Mutating a nanobody against a BrnT family toxin

The surface covered by this nanobody was a hydrophobic patch of strands and an adjoining helix, bordered by glutamates, on a BrnT family toxin from Pseudomonadota. All structures and binding effects here were computed rather than measured, so they may be mistaken.

Target sequence: MRVHFDPAKNERNVRNRGLSFELAAEFDFETALVYVDERRDYGETRYVALGLLDGRLHVLCFTEASDGIRVISFRKANSREVSRYAKVESSR

Starting nanobody: EVQLLESGGGLVQPGGSLRLSCAASGFDIFSYSTSWVRQAPGKGPEWVSGIVPGIDMTYYADSVKGRFTISRDNSKNTLYLQMNSLRAEDTAVYYCARARFGGVRGGFDYRGQGTLVTVSS

A model of the two together, with the target as the first chain:
Amino acid sequence: MRVHFDPAKNERNVRNRGLSFELAAEFDFETALVYVDERRDYGETRYVALGLLDGRLHVLCFTEASDGIRVISFRKANSREVSRYAKVESSR
Amino acid sequence: EVQLLESGGGLVQPGGSLRLSCAASGFDIFSYSTSWVRQAPGKGPEWVSGIVPGIDMTYYADSVKGRFTISRDNSKNTLYLQMNSLRAEDTAVYYCARARFGGVRGGFDYRGQGTLVTVSS
Repeated sequence: MRVHFDPAKNERNVRNRGLSFELAAEFDFETALVYVDERRDYGETRYVALGLLDGRLHVLCFTEASDGIRVISFRKANSREVSRYAKVESSR
Repeated sequence: EVQLLESGGGLVQPGGSLRLSCAASGFDIFSYSTSWVRQAPGKGPEWVSGIVPGIDMTYYADSVKGRFTISRDNSKNTLYLQMNSLRAEDTAVYYCARARFGGVRGGFDYRGQGTLVTVSS
């Protein structure tokens, strides 16, 4: 799986959050909660994934690419998102 | 409105093959995490395989890796499970399941009625 992104957006995310979009290649999609972002018609399907990276929950927004994904945004999860993830895990 | 309909189960000898289908209606199968879950008699549900929407990534339980293959046909809105080298312990009712705010391993909001697979000589 290849990870595509806008280099300028990635540089800003590294500066502001210490988080390279390249790390999406190590994101745990197997245990992630993934849904379609239906808030607007973006002209393409956008996905939001709530999942683990290096043992900590993150939020990854991405679109399909022919050989992987294109990252739109990537950040650590907030406390509400952590709680939501935990509730889904406990309701299995 | 949302429906999942499994088919393709039956009686098969050990070492045989079956292909299960799950016809989805009321939603686009490629937009959701979808999975196969099985339940053997007297046991709890066991996750078998799943496919993540938006990427070409599939996941398998260790007990089925190398024998089972999950796939989708978006033009038919259908999820498949190709099962090869079947064993007696694969005997179960097989369900397909969808998650809206869950993942491939759980958080399912809909599943079908299931299709019975019996592996016996």

Numbering runs sequentially along each chain, without an antibody scheme. In the starting model, the binder's CDR2 residues Val52, Pro53, Ile55 and Tyr59 covered the patch around target Phe29 and Val34. In CDR3, Arg100 and Arg105 formed salt bridges with target Glu38 and Glu30 respectively, Phe101 lay against target Tyr35, and Gly102 made a backbone hydrogen bond with target Val34. Each mutant was built on the best binder so far, called the template.

1. The first mutant changed proline 53 to methionine and methionine 57 to tyrosine in CDR2. The proline had rested on target Val34 and Tyr47, while the methionine grazed target Met1 and Phe29. Predicted affinity decreased relative to the template. No reliable pose emerged, and the two mutations' effects could not be separated.

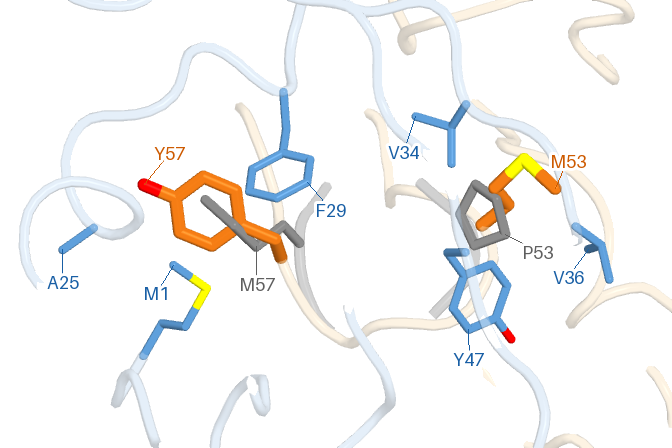
Proline 53 to methionine and methionine 57 to tyrosine near target Phe29, Val34 and Tyr47, with old side chains gray, new ones orange and target residues blue. Only one of the repeated predictions is pictured each time, with dashes for its possible hydrogen bonds; only those that persist from model to model count as bonds in the text.

2. Phenylalanine 30 to arginine in CDR1 was paired with isoleucine 55 to valine. The phenylalanine had only brushed target Tyr47, whereas the isoleucine sat against target Phe29, Phe62 and Ile69. When both were introduced, predicted binding improved greatly, and this mutant became the template. Arg30 made a salt bridge with target Glu64 and a backbone hydrogen bond to target Tyr47. Val55 kept the isoleucine's partners and added target Met1. Binder Met57 settled onto target Phe29, although binder Asp56 came near the like-charged target Glu64. The smaller valine may have seated the loop better, but neither mutation was tested alone.

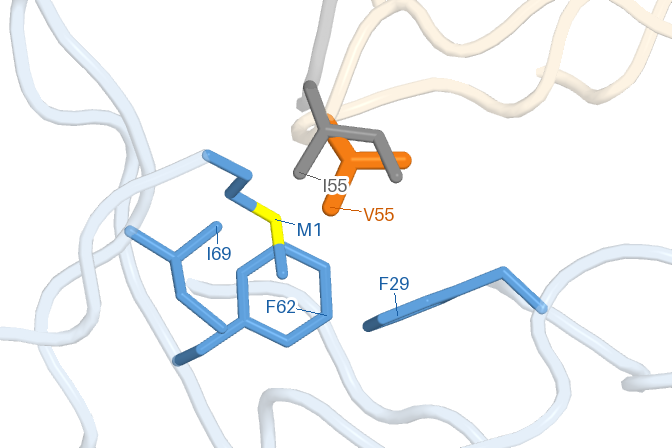
Isoleucine 55 to valine among target Met1, Phe29, Phe62 and Ile69.

3. Tyrosine 59 to arginine replaced a CDR2 ring that lay against target Phe29 and Glu30. With this mutation, the binder's modelled hold loosened sharply, and its placement became uncertain. Arginine could in principle pair with the glutamate, but the ring's packing probably mattered more.

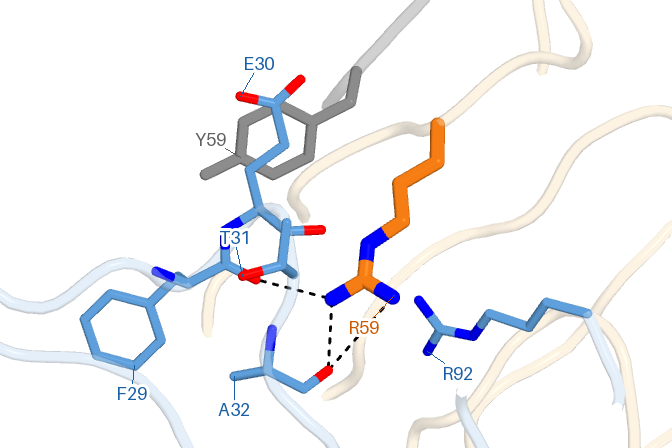
Tyrosine 59 to arginine near target Phe29, Glu30 and Arg92.

4. Serine 33 to phenylalanine enlarged a CDR1 residue in faint contact with target Val34. It was predicted to be a strongly affinity-reducing change. There was no dependable structure to inspect, though the ring may have lacked room.

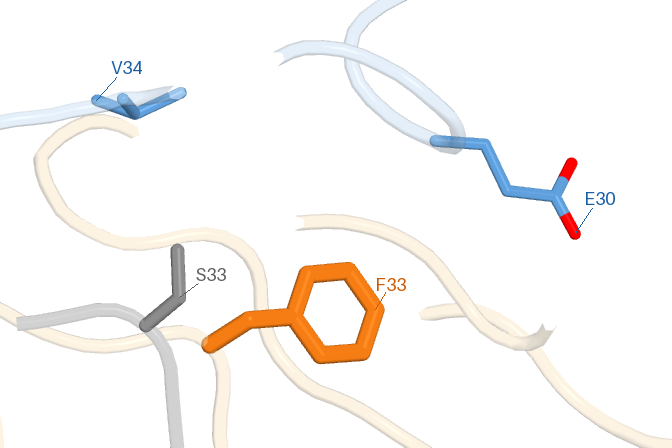
Serine 33 to phenylalanine beside target Glu30 and Val34.

5. Glycine 54 to phenylalanine added a side chain where CDR2 skimmed target Tyr47, Phe62, Glu64 and Ile69. Relative to the template, it greatly weakened the computed association and left the pose unresolved. Glycine plausibly allowed a close approach or a backbone turn that a bulky residue could not.

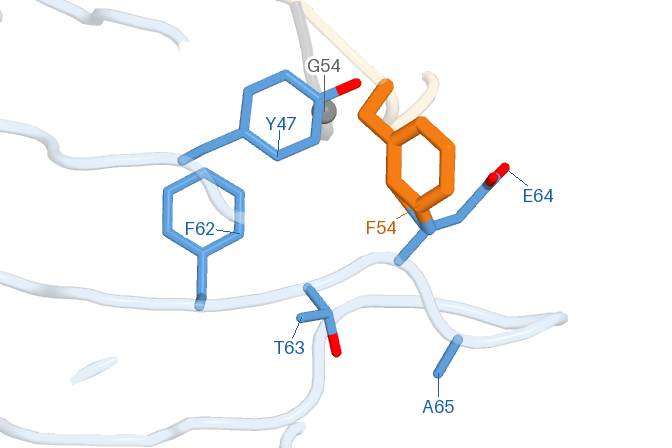
Glycine 54 to phenylalanine near target Tyr47, Phe62 and Glu64.

6. Arginine 105 to asparagine altered the CDR3 partner of target Glu30. Predicted affinity fell steeply. Asn105 merely grazed target Arg92, and the links from binder Arg100 to target Glu38 and binder Gly102 to target Val34 also vanished. The arginine's salt bridge may have helped position the whole loop.

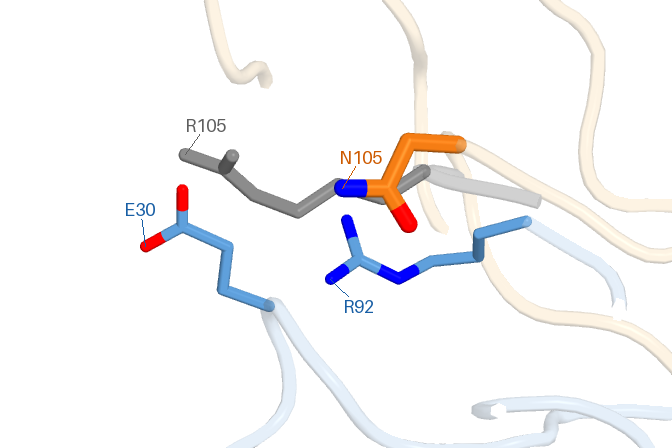
Arginine 105 to asparagine with target Glu30 and Arg92.

7. Arginine 30 to proline replaced the CDR1 residue bonded to target Glu64 and Tyr47. Once it was introduced, predicted binding stayed about the same, and the template kept arginine. Pro30 only brushed target Tyr47, and binder Met57 lost its packing against target Phe29. Those interactions therefore seemed dispensable, suggesting that the gain in mutant 2 came from Val55 or from removing Phe30.

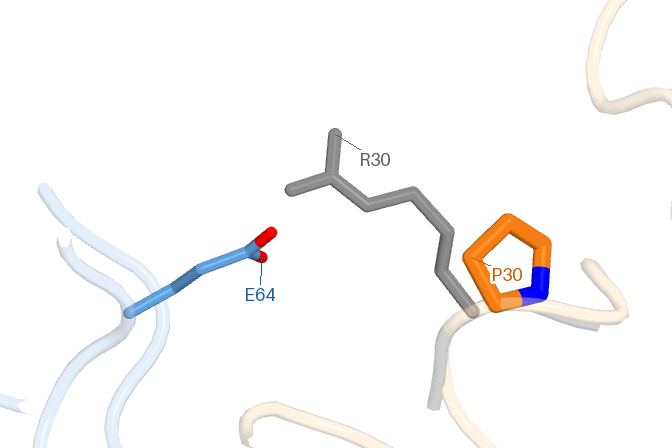
Arginine 30 to proline beside target Glu64.

8. Valine 55 to alanine came with tyrosine 59 to glutamate. Both old residues had touched target Phe29, with the valine also reaching target Met1, Phe62 and Ile69, and the tyrosine target Glu30. The predicted hold became much looser, with no trustworthy pose. Alanine may have underfilled the patch, or glutamate may have repelled target Glu30.

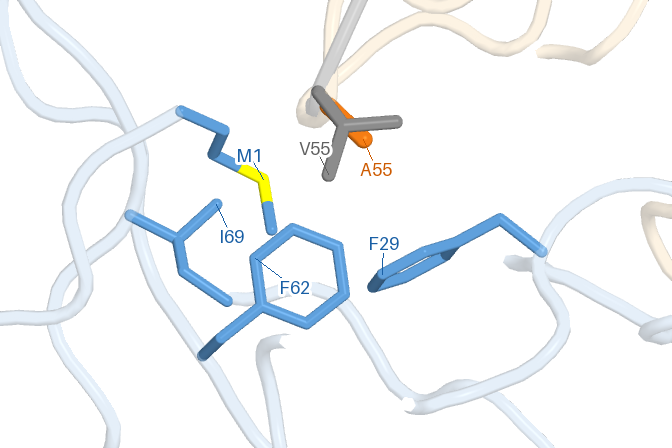
Valine 55 to alanine, overlaid on the template's pose, among target Met1, Phe29, Phe62 and Ile69.

9. Tyrosine 59 to asparagine was combined with glycine 107 to methionine in CDR3. The tyrosine had covered target Phe29 and Glu30, and the glycine lightly touched target Val88. The pair was computed to be strongly affinity-reducing, and the binder could not be placed reliably. Losing the ring was a plausible cause, although the methionine could also have contributed.

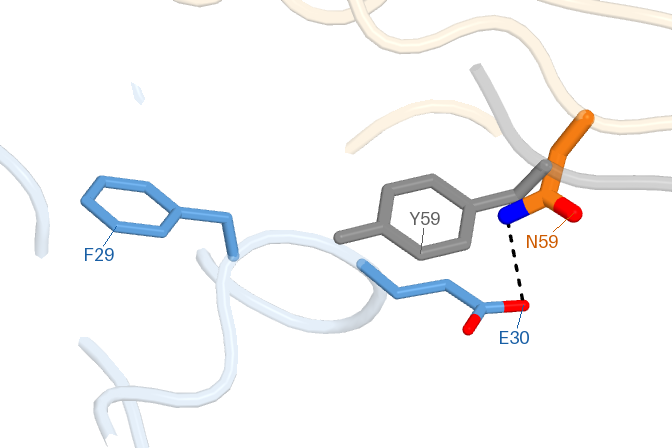
Tyrosine 59 to asparagine beside target Phe29 and Glu30.

10. Arginine 30 to tyrosine and methionine 57 to lysine were made together. The arginine had engaged target Tyr47 and Glu64, and the methionine target Phe29. The modelled association was far weaker than the template's, with no clear pose. Since position 30 had tolerated proline, a charged lysine beside the hydrophobic patch was a reasonable suspect, but tyrosine's bulk could not be excluded.

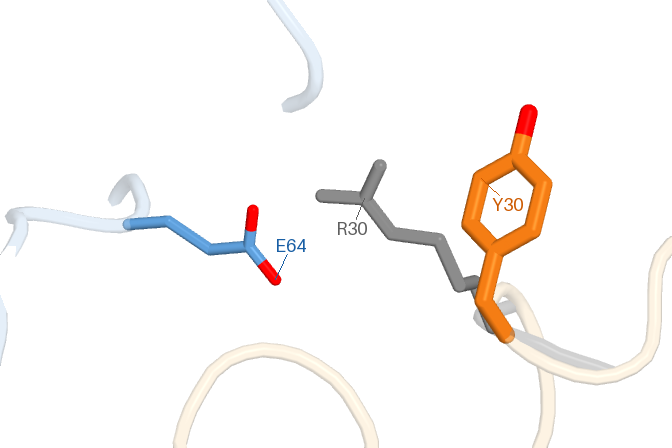
Arginine 30 to tyrosine near target Glu64.

11. Proline 53 to tryptophan accompanied glycine 102 to phenylalanine. The proline had leaned on target Val34 and Tyr47, and the glycine had bonded to that valine's backbone. Expected affinity dropped far below the template's. No convincing complex was obtained, but either large ring might have crowded the target strand.

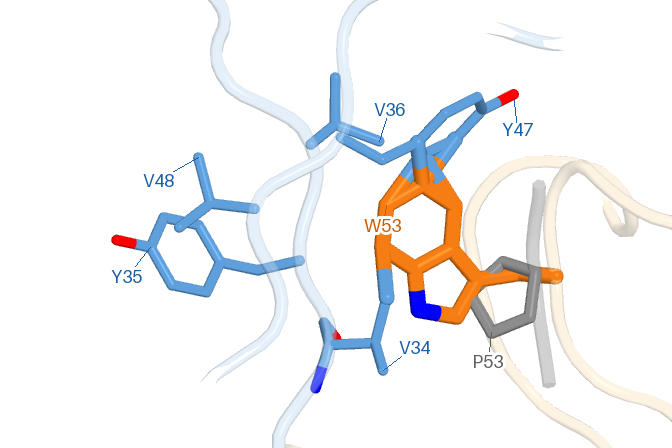
Proline 53 to tryptophan near target Val34, Val36 and Tyr47.

12. Serine 31 to phenylalanine enlarged a CDR1 residue in faint contact with target Val36. When it was introduced, predicted binding improved greatly, and the mutant became the template. Phe31 packed against target Val36 and Thr45, while binder Arg30 lost its hydrogen bond to target Tyr47. The ring probably buried surface that serine had been too small to cover.

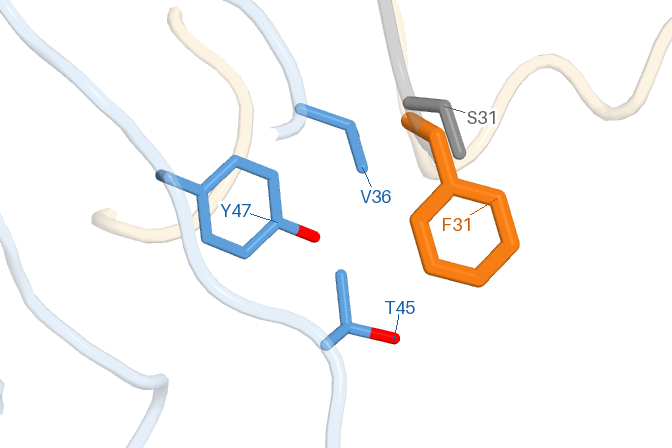
Serine 31 to phenylalanine with target Val36, Thr45 and Tyr47.

13. Tyrosine 59 to arginine was repeated on this template, where the ring still lay against target Phe29 and Glu30. The computed hold again loosened sharply, without a credible pose. The added CDR1 packing apparently could not compensate for losing the tyrosine.

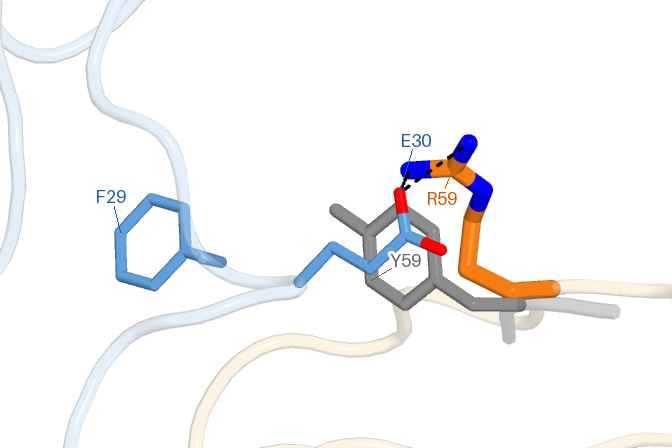
Tyrosine 59 to arginine beside target Phe29 and Glu30.

14. Arginine 105 to methionine changed a residue that packed and paired with target Glu30 but also lay near the positive target Arg92. This was predicted to be an affinity-reducing change. Met105 rested against target Arg92, and the other CDR3 contacts survived. Losing the salt bridge seemingly outweighed any relief from repulsion, though the long side chain may have supported the loop better than asparagine.

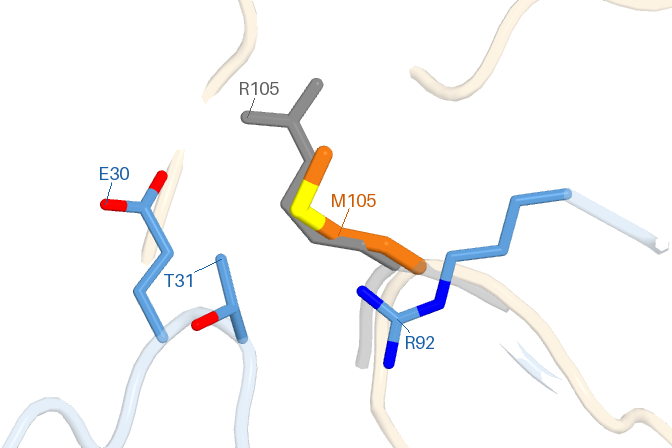
Arginine 105 to methionine near target Glu30, Thr31 and Arg92.

15. Glycine 54 to tyrosine was joined by valine 55 to methionine. The glycine had skimmed target Tyr47, Phe62, Glu64, Gly68 and Ile69, beside the valine's site at target Met1, Phe29, Phe62 and Ile69. Relative to the template, the predicted association weakened greatly. The pose was uncertain, but the result fitted the idea of a loop with little spare room.

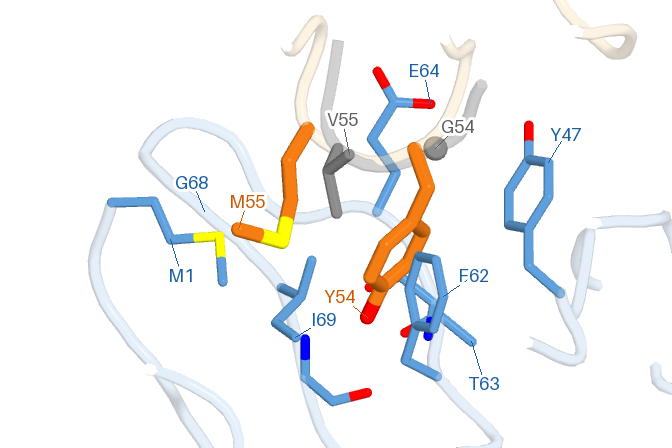
Glycine 54 to tyrosine and valine 55 to methionine, overlaid on the template's pose, near target Tyr47, Phe62 and Ile69.

16. Arginine 105 to glutamate reversed the charge that paired with target Glu30 near target Arg92. Predicted affinity decreased sharply. Glu105 made a backbone hydrogen bond to target Arg92 but sat close to the negative target Glu30. Binder Arg100 and Gly102 lost their bonds to the target, and binder Phe101 moved from target Tyr35 to Leu33 and Val88. Repulsion probably helped displace CDR3.

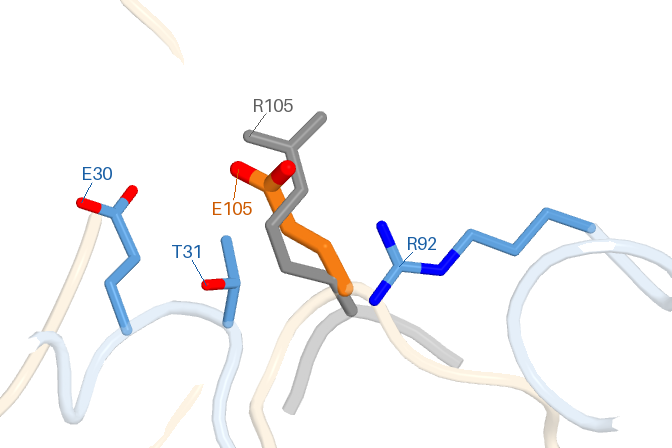
Arginine 105 to glutamate with target Glu30, Thr31 and Arg92.

The best design was mutant 12, carrying phenylalanine 30 to arginine, serine 31 to phenylalanine and isoleucine 55 to valine. It was predicted to bind far better than the starting nanobody, and its interface was modelled with confidence.

Final sequence: EVQLLESGGGLVQPGGSLRLSCAASGFDIRFYSTSWVRQAPGKGPEWVSGIVPGVDMTYYADSVKGRFTISRDNSKNTLYLQMNSLRAEDTAVYYCARARFGGVRGGFDYRGQGTLVTVSS

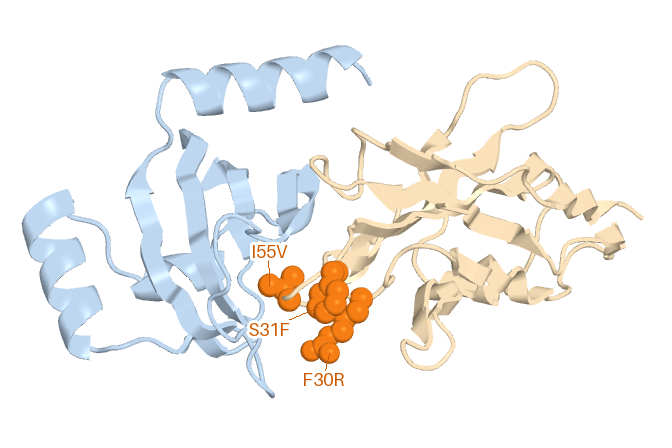
The final complex, with the target pale blue, the binder pale orange and side chains that differ from the start as orange spheres.

Against this target, the predictions favored a binder with phenylalanine at 31 over target Val36 and Thr45, a compact hydrophobic residue such as valine at 55, and tyrosine at 59 against target Phe29. They also favored arginine at 105 paired with target Glu30, with binder Arg100, Phe101 and Gly102 keeping their contacts. Binder position 30 did not appear to need its salt bridge. They disfavored bulky rings at binder positions 33 and 54, and neutral or acidic replacements at 105. Keeping binder Pro53, Met57, Gly102 and Gly107 also looked prudent, although these were only ever mutated in combination.